Student: The target is PaREP6, from the TACK group: MEKWKKLEEEAREIRRSEADWNFIESQPPKIRAALKFYVETGDLYVASRIADMSIEEFNDLRKRAGIPNVC

The starting nanobody is: QVQLVESGGGSVQAGGSLRLSCAASGSTLSIYNMGWYRQAPGKQRELVAAILTSGSTYYADFVKGRFTISRDNAKNTVYLQMNSLKPEDTAVYYCKATRLDPYTGYPTEDYWGQGTQVTVSS

Predicted complex (target, then binder):
């Protein structure tokens, strides 16, 4: 396995493991989809566009959802 | 069922060190991703550090190299070595064990300890 793929897989595992899934699953559908996308990808910009938010607003939402900032 | 018990908390002067321990019973920790969290009064609980079953680690930005998470599977225990402590590190520290489904990659169970108080005075 290439080193960069392993690092991405580990980052995703940390995000999945430590996210607050009760919070995420309680959100409105668009917001829930954006948070799940961020858990899977770590792509803050695209997730913010899915949520129809600024990057800064989405980063605050990520913190509330307990999703570690690891990419 | 896994039971987690934290220990090693206490009061320390700024610049000091503490070593937190999280001892598990009821199952081996080798199959769990482990995390240390902290919660100060009136604040949201926040992740401090995590260690995967693979041994890979994560640290929150505010740690800035001051803390080290480690795992001793033989003792069924996870540690948080906390150096260069600051008053803003004052919080209750919790240990968390999370099991991921090996097929889906999402959490299926988690367990929390009761917490240990860390107080850092200036």
């Amino acid at each position: 396995m290439e080193k960069w793929k392993k690092l991405e897989e580990e980052a995703r595992e940390i995000r999945r493991s430590e996210a607050d899934w009760n919070f995420i699953e309680s959100q409105p559908p668009k917001i829930r989809a954006a948070l799940k996308f961020y858990v899977e990808t770590g792509d803050l910009y695209v997730a913010s566009r899915i949520a129809d938010m600024s990057i800064e607003e989405f980063n605050d939402l990520r913190k509330r959802a307990g999703i570690p900032n690891v990419c | 069922q896994v039971q987690l018990v934290e220990s090693g908390g206490g009061s320390v002067q700024a610049g000091g060190s503490l070593r937190l321990s999280c001892a598990a019973s009821g199952s081996t920790l080798s199959i769990y991703n482990m995390g240390w969290y902290r919660q100060a009064p009136g604040k949201q609980r926040e992740l401090v550090a995590a260690i995967l079953t693979s041994g890979s680690t994560y640290y929150a930005d505010f740690v800035k190299g001051r803390f080290t998470i480690s795992r001793d599977n033989a003792k069924n225990t996870v540690y948080l070595q906390m150096n260069s402590l600051k008053p803003e590190d004052t919080a209750v520290y919790y240990c968390k064990a999370t099991r991921l489904d090996p097929y889906t990659g999402y959490p299926t169970e988690d367990y929390w300890g009761q917490g240990t108080q860390v107080t850092v005075s200036s």

Every structure and binding outcome here is a prediction, with no laboratory measurement behind it.

Numbering residues sequentially along each chain, what does changing the binder's leucine 52 to isoleucine, in CDR2, do?

Tutor: It is predicted to improve binding, so it becomes the reference, the design to beat. Both side chains rest against the target's Glu10, Glu13 and Ile14. Elsewhere, the binder's Ser54 gains a hydrogen bond to Glu10, its Asn33 and Ala50 settle against Ser17 and Glu18, and its Gln44 loses a bond to the Lys63 backbone. Isoleucine branches nearer the backbone, which may seat it better on this helix.

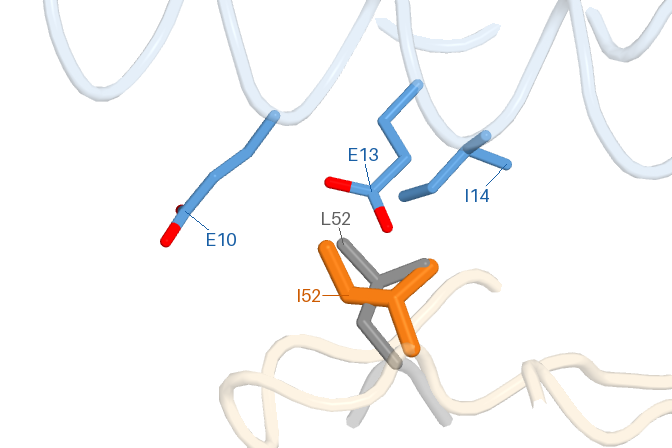
Leucine 52 to isoleucine beside Glu10, Glu13 and Ile14, with the old side chain gray, the new one orange and target residues blue. In every panel, a dashed line is a polar contact in that particular model; the text counts only contacts that most of the models share.

Student: What about leucine 100 to lysine, in CDR3?

Tutor: Predicted binding is about the same, so the reference stays. Leu100 touches the target's Glu13 and Ser17; lysine gives up Ser17 but forms a salt bridge with Glu13. The binder's Gly105 backbone gains a hydrogen bond to Arg16, while its Asn33 loses one to Ser17. The gains and losses may cancel.

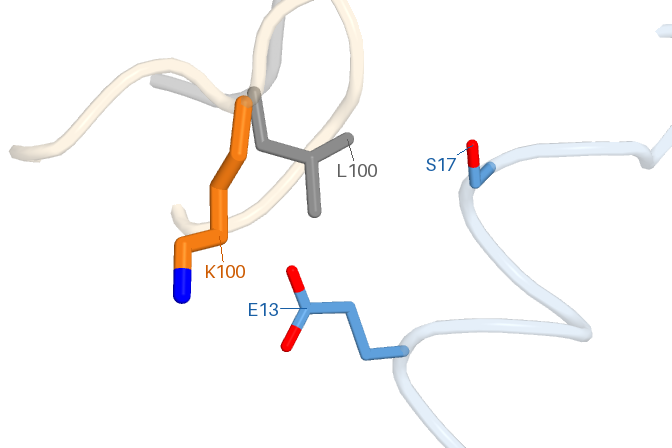
Leucine 100 to lysine, with the target's Glu13 and Ser17.

Student: And leucine 100 to aspartate?

Tutor: That variant is expected to be a far weaker binder, and no reliable bound arrangement emerges. Aspartate would put a negative charge where leucine lies against the target's Glu13, so repulsion is a likely cause.

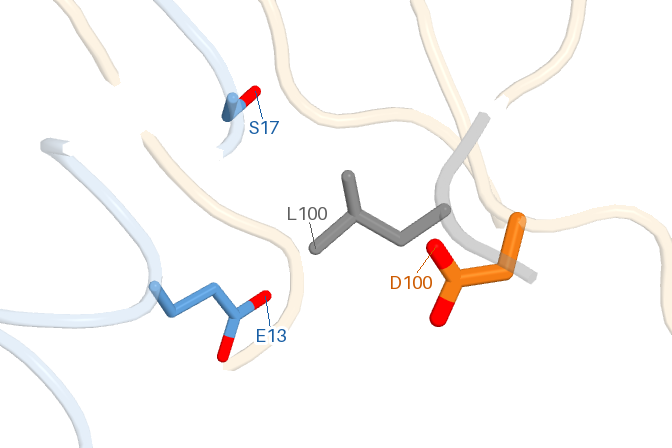
Leucine 100 to aspartate, overlaid on the earlier design's pose, with the target's Glu13 and Ser17.

Student: How does isoleucine 52 to arginine fare?

Tutor: It is predicted to impair binding severely. The complex cannot be modelled with confidence. A positive charge might seem suited to the target's Glu10 and Glu13, but isoleucine fits against them and Ile14 as a compact hydrocarbon. Arginine may be too long and polar for that space.

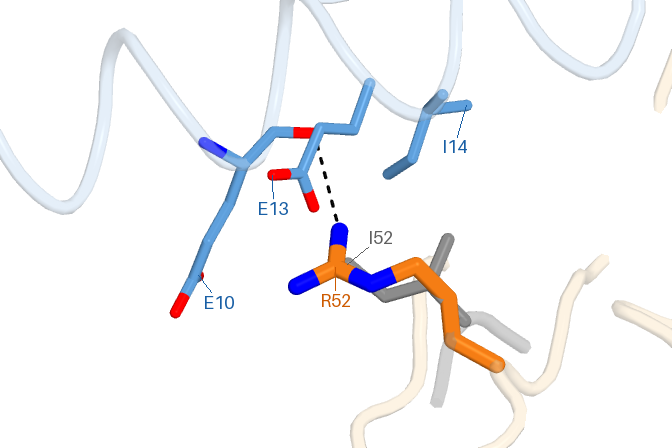
Isoleucine 52 to arginine, with the target's Glu10, Glu13 and Ile14.

Student: What happens with tyrosine 58 to leucine, also in CDR2?

Tutor: We should expect a much weaker binder. Tyr58 covers the target's Ile14, Pro68 and Val70 and hydrogen bonds to the Asn69 backbone. Leucine reaches the same nonpolar residues without that bond. Either the missing bond or the loss of a broad, flat ring could be responsible.

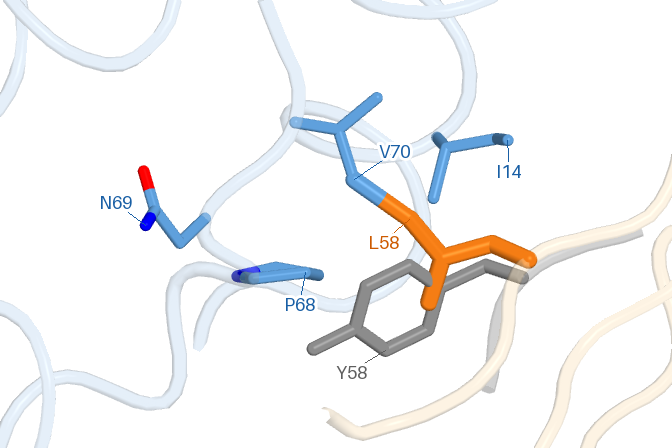
Tyrosine 58 to leucine, with the target's Ile14, Pro68, Asn69 and Val70.

Student: In the same loop, what about serine 56 to arginine?

Tutor: This design is expected to be a stronger binder and becomes the reference, carrying Ile52 and Arg56. Serine offers just a hydrogen bond to the target's Glu10. Arginine forms a salt bridge there, lies along Glu10, Ala11 and Ile14, and hydrogen bonds to the backbones of Leu7 and Cys71. Its long stem and charged tip seem to let it span the helix and the target's C-terminal end.

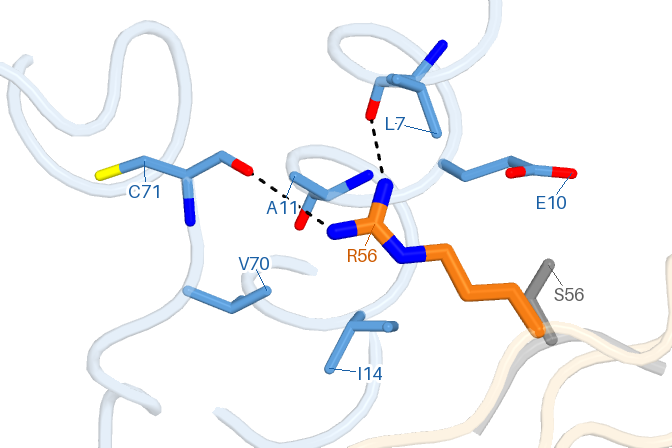
Serine 56 to arginine, with the target's Leu7, Glu10, Ala11, Ile14, Val70 and Cys71.

Student: What does aspartate 110 to asparagine do in CDR3?

Tutor: The prediction is improved binding, and Asn110 joins Ile52 and Arg56 in the reference. Neither side chain touches the target consistently, so contacts do not explain the gain. Removing a negative charge might help near a glutamate-rich surface, but that is conjecture.

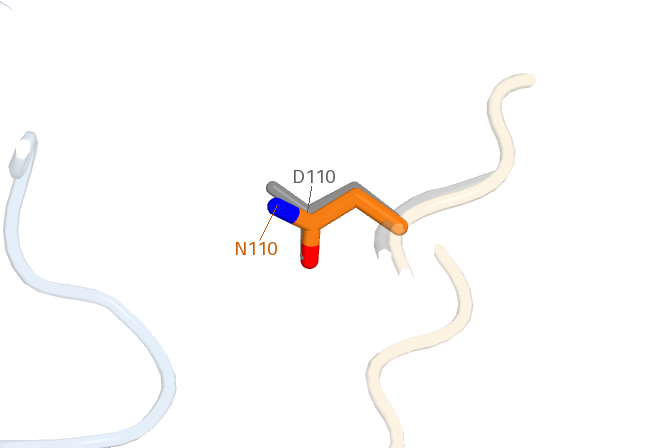
Aspartate 110 to asparagine, with no target residue close enough to draw.

Student: Suppose we change arginine 56 to isoleucine?

Tutor: Binding is predicted to be greatly impaired. Isoleucine touches only the target's Glu10, giving up the salt bridge, the backbone bonds and the contacts with Ala11 and Ile14. The binder's Ile52 also loses Ile14, and its Ser54 loses the bond to Glu10. A branched, nonpolar residue here apparently unsettles its neighbours too.

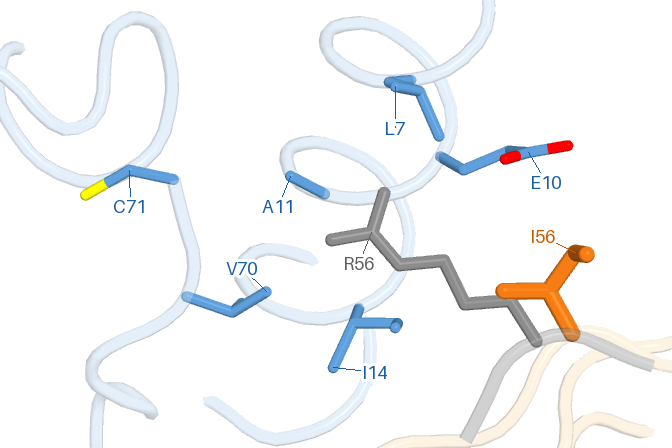
Arginine 56 to isoleucine, with the target's Leu7, Glu10, Ala11, Ile14, Val70 and Cys71.

Student: And threonine 98 to histidine, in CDR3?

Tutor: That gives what is expected to be a far weaker binder. Threonine simply rests on the target's Ser17. Histidine keeps that contact and adds hydrogen bonds to the serine and its backbone, yet the binder's Arg56 loses its salt bridge with Glu10. The bulkier ring may shift the binder, though these contacts hardly explain so large a drop.

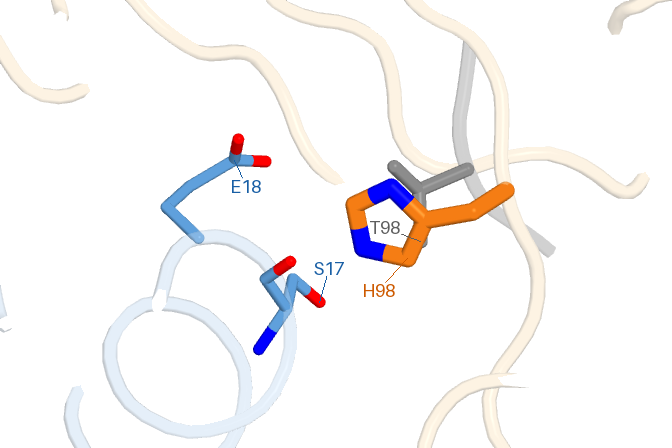
Threonine 98 to histidine, with the target's Ser17 and Glu18.

Student: Where does isoleucine 52 to serine leave us?

Tutor: With heavily impaired binding, according to the prediction. Serine keeps the target's Ile14 but no longer lies against Glu10 or Glu13, and the binder's Asn33 loses its bond to Glu13. New contacts from the binder's Leu100 and Gly105 to Arg16 do not compensate. Taken with arginine, this suggests that position 52 needs a medium-sized hydrophobic side chain.

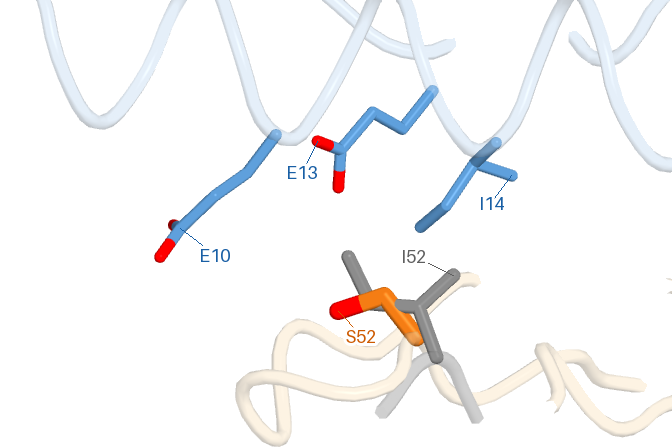
Isoleucine 52 to serine, with the target's Glu10, Glu13 and Ile14.

Student: What of arginine 56 to glycine?

Tutor: The variant is expected to be a weaker binder. Arginine's whole network disappears, leaving only a glancing contact with the target's Glu10. The drop is smaller than with isoleucine, perhaps because glycine leaves the neighbouring contacts undisturbed.

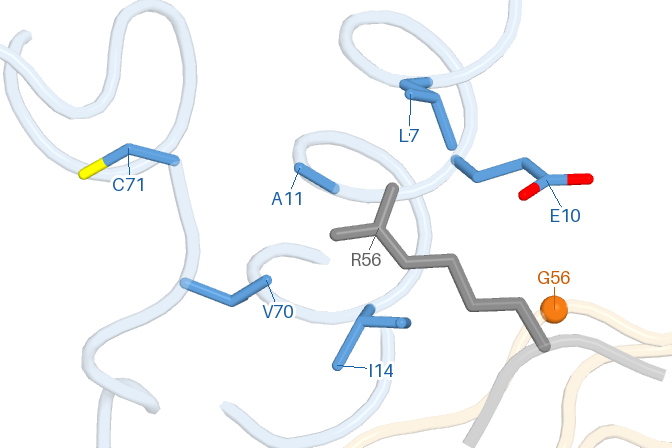
Arginine 56 to glycine, with the target's Leu7, Glu10, Ala11, Ile14, Val70 and Cys71.

Student: Turning to CDR1, how about asparagine 33 to valine?

Tutor: This change is predicted to impair binding. Asn33 hydrogen bonds to the target's Glu13 and Ser17. Valine still touches Ser17, but its side chain can make neither bond, and the binder's Ala50 loses contact with Glu18. The site seems to call for a polar partner.

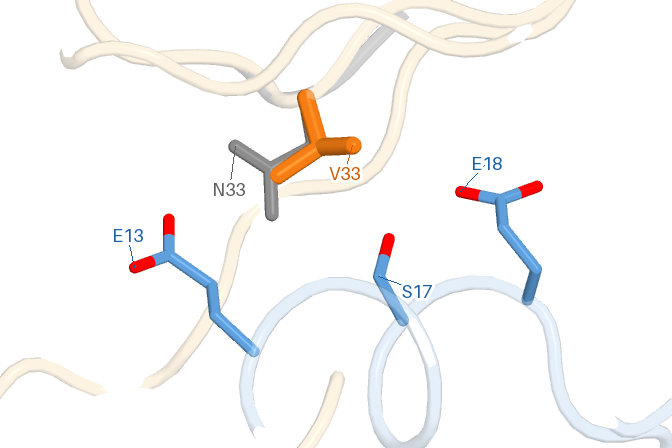
Asparagine 33 to valine, with the target's Glu13, Ser17 and Glu18.

Student: What follows from alanine 50 to histidine, at the start of CDR2?

Tutor: A much weaker binder is expected. Alanine touches the target's Glu18; histidine adds a hydrogen bond to it and reaches Ile14, while the binder's Tyr37 also settles against Glu18. However, the binder's Asn33 and Leu100 no longer sit snugly against Ser17. The ring probably wedges apart surfaces that alanine allows to meet.

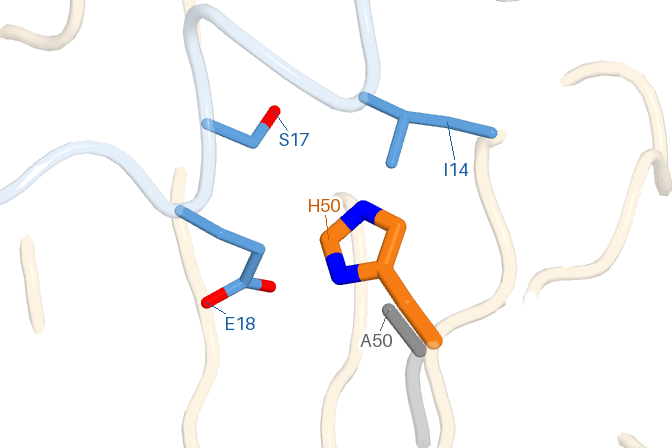
Alanine 50 to histidine, with the target's Ile14, Ser17 and Glu18.

Student: And threonine 53 to isoleucine, further along CDR2?

Tutor: Predicted binding is essentially unchanged, and the reference keeps threonine. Both residues only graze the target's Glu13, which suggests a peripheral position. The binder's Arg56 loses its salt bridge with Glu10 here too, so that bridge alone is unlikely to explain arginine's value or the drop with His98.

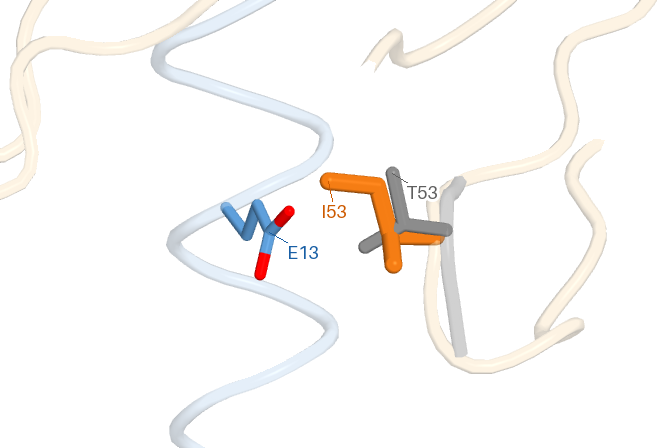
Threonine 53 to isoleucine, with the target's Glu13.

Student: What does tyrosine 58 to phenylalanine do?

Tutor: It is expected to bind about as well as the reference, which retains tyrosine. Phenylalanine still covers the target's Ile14, Pro68 and Val70, but lacks the hydrogen bond to Asn69. That bond therefore looks dispensable, and the drop with leucine more likely reflects the missing aromatic ring.

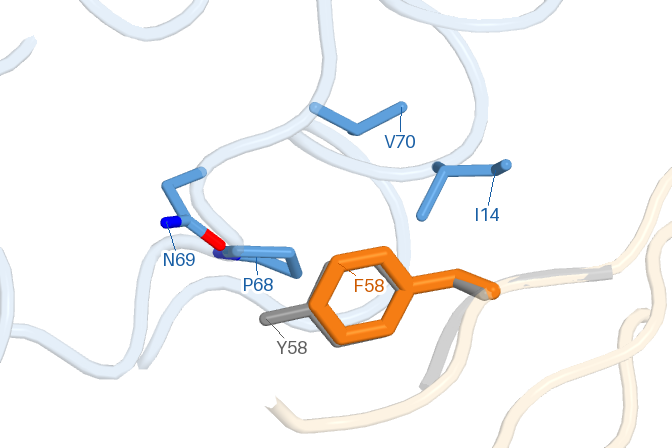
Tyrosine 58 to phenylalanine, with the target's Ile14, Pro68, Asn69 and Val70.

Student: How does the round with asparagine 33 to aspartate go?

Tutor: The change is predicted to impair binding drastically, leaving no dependable model of the complex. Aspartate has nearly the same shape, but replaces an amide that can donate hydrogen bonds to the target's Glu13 and Ser17 with a negative charge. Repulsion from Glu13 would explain why it fares worse than neutral valine.

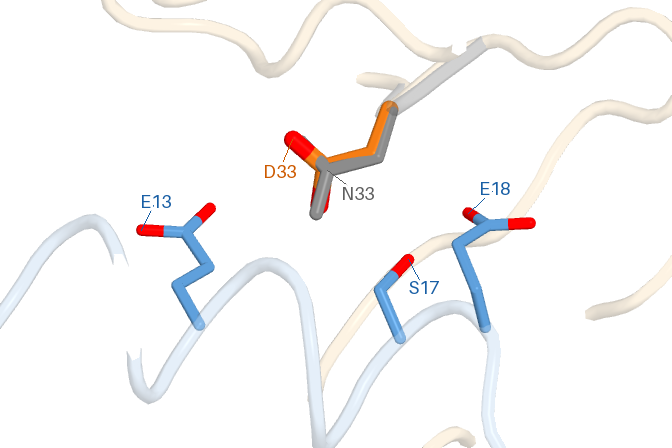
Asparagine 33 to aspartate, overlaid on the earlier design's pose, with the target's Glu13, Ser17 and Glu18.

Student: What about leucine 100 to isoleucine?

Tutor: The prediction shows no real difference in binding, so leucine stays. Isoleucine keeps the target's Ser17 but loses Glu13. The binder's Gly105 backbone gains a bond to Arg16, while its Arg56 slips off Ala11. Position 100 appears tolerant, with only the acidic replacement proving costly.

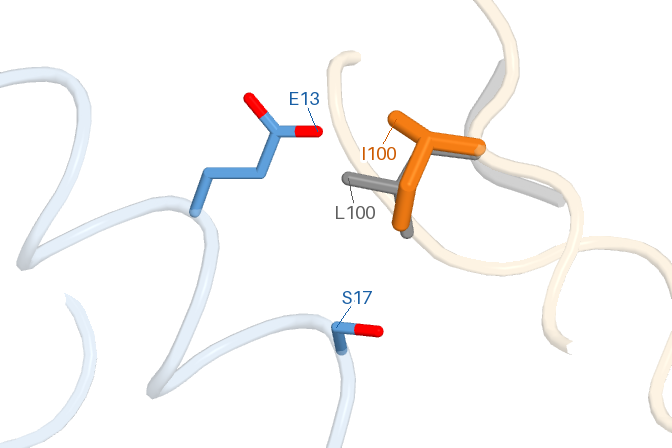
Leucine 100 to isoleucine, with the target's Glu13 and Ser17.

Student: And lysine 96 to glutamate, at the base of CDR3?

Tutor: This is expected to be a far weaker binder, with no convincing placement on the target. Lys96 forms a salt bridge with the target's Glu18 and hydrogen bonds to the Ser17 backbone. Glutamate can replace neither interaction and would presumably repel Glu18.

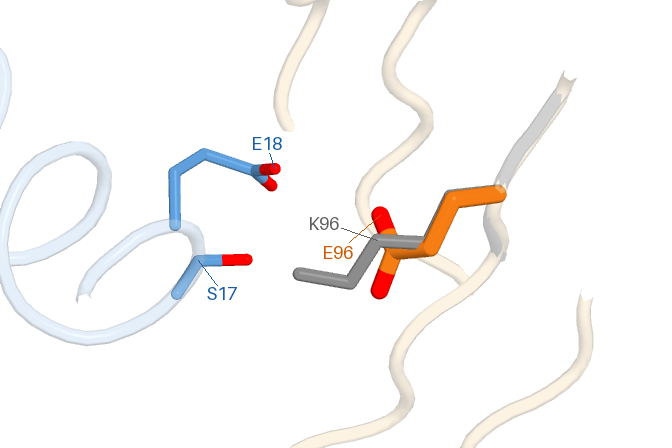
Lysine 96 to glutamate, overlaid on the earlier design's pose, with the target's Ser17 and Glu18.

Student: What happens with lysine 96 to tyrosine?

Tutor: Binding is again predicted to be severely impaired, and the bound arrangement is uncertain. Tyrosine is neutral, so repulsion cannot account for both results. Lysine's slender, positively tipped side chain seems particularly suited to the target's Glu18 and Ser17 backbone.

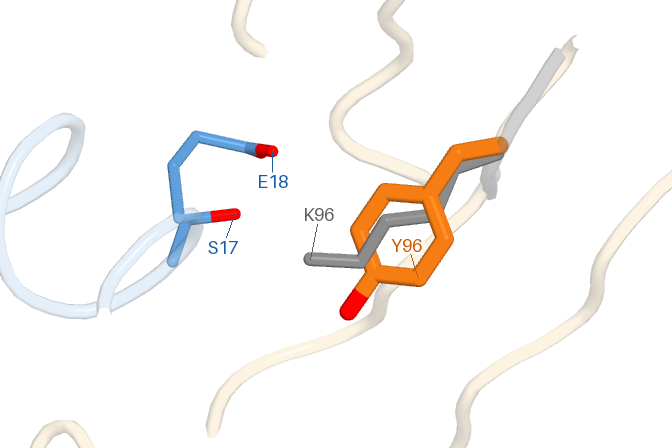
Lysine 96 to tyrosine, overlaid on the earlier design's pose, with the target's Ser17 and Glu18.

Student: Which design is best overall?

Tutor: The one combining leucine 52 to isoleucine, serine 56 to arginine and aspartate 110 to asparagine. It is expected to be a much stronger binder than the starting nanobody, and its interface is modelled with confidence.

Its sequence is: QVQLVESGGGSVQAGGSLRLSCAASGSTLSIYNMGWYRQAPGKQRELVAAIITSGRTYYADFVKGRFTISRDNAKNTVYLQMNSLKPEDTAVYYCKATRLDPYTGYPTENYWGQGTQVTVSS

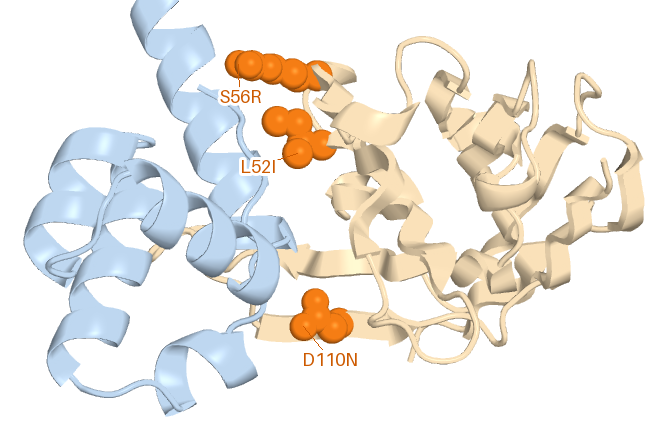
The whole final complex, with the target pale blue, the binder pale orange and the side chains that differ from the start as orange spheres.

Student: So what does this target want from a binder?

Tutor: The predictions favor a close fit to its acidic helix, around Glu10, Glu13, Ile14, Ser17 and Glu18, and to the nearby Pro68 and Val70. On the binder, that means a medium-sized hydrophobic residue at 52, preferably isoleucine, and an aromatic ring at 58. It also means arginine at 56 reaching across Glu10, lysine at 96 pairing with Glu18, and a neutral hydrogen bond donor, asparagine, at 33. Asparagine is favored over aspartate at 110, while 53 and 100 allow some variety.

The binder's Tyr37 and Leu47 also meet Glu18, and its Tyr106 and Pro107 lie against Arg16 and Trp21, though no round tests them.

The predictions argue against negative charges at 33, 96 and 100, and against histidine in place of the small residues at 50 and 98, where extra hydrogen bonds do not appear to repay the added bulk.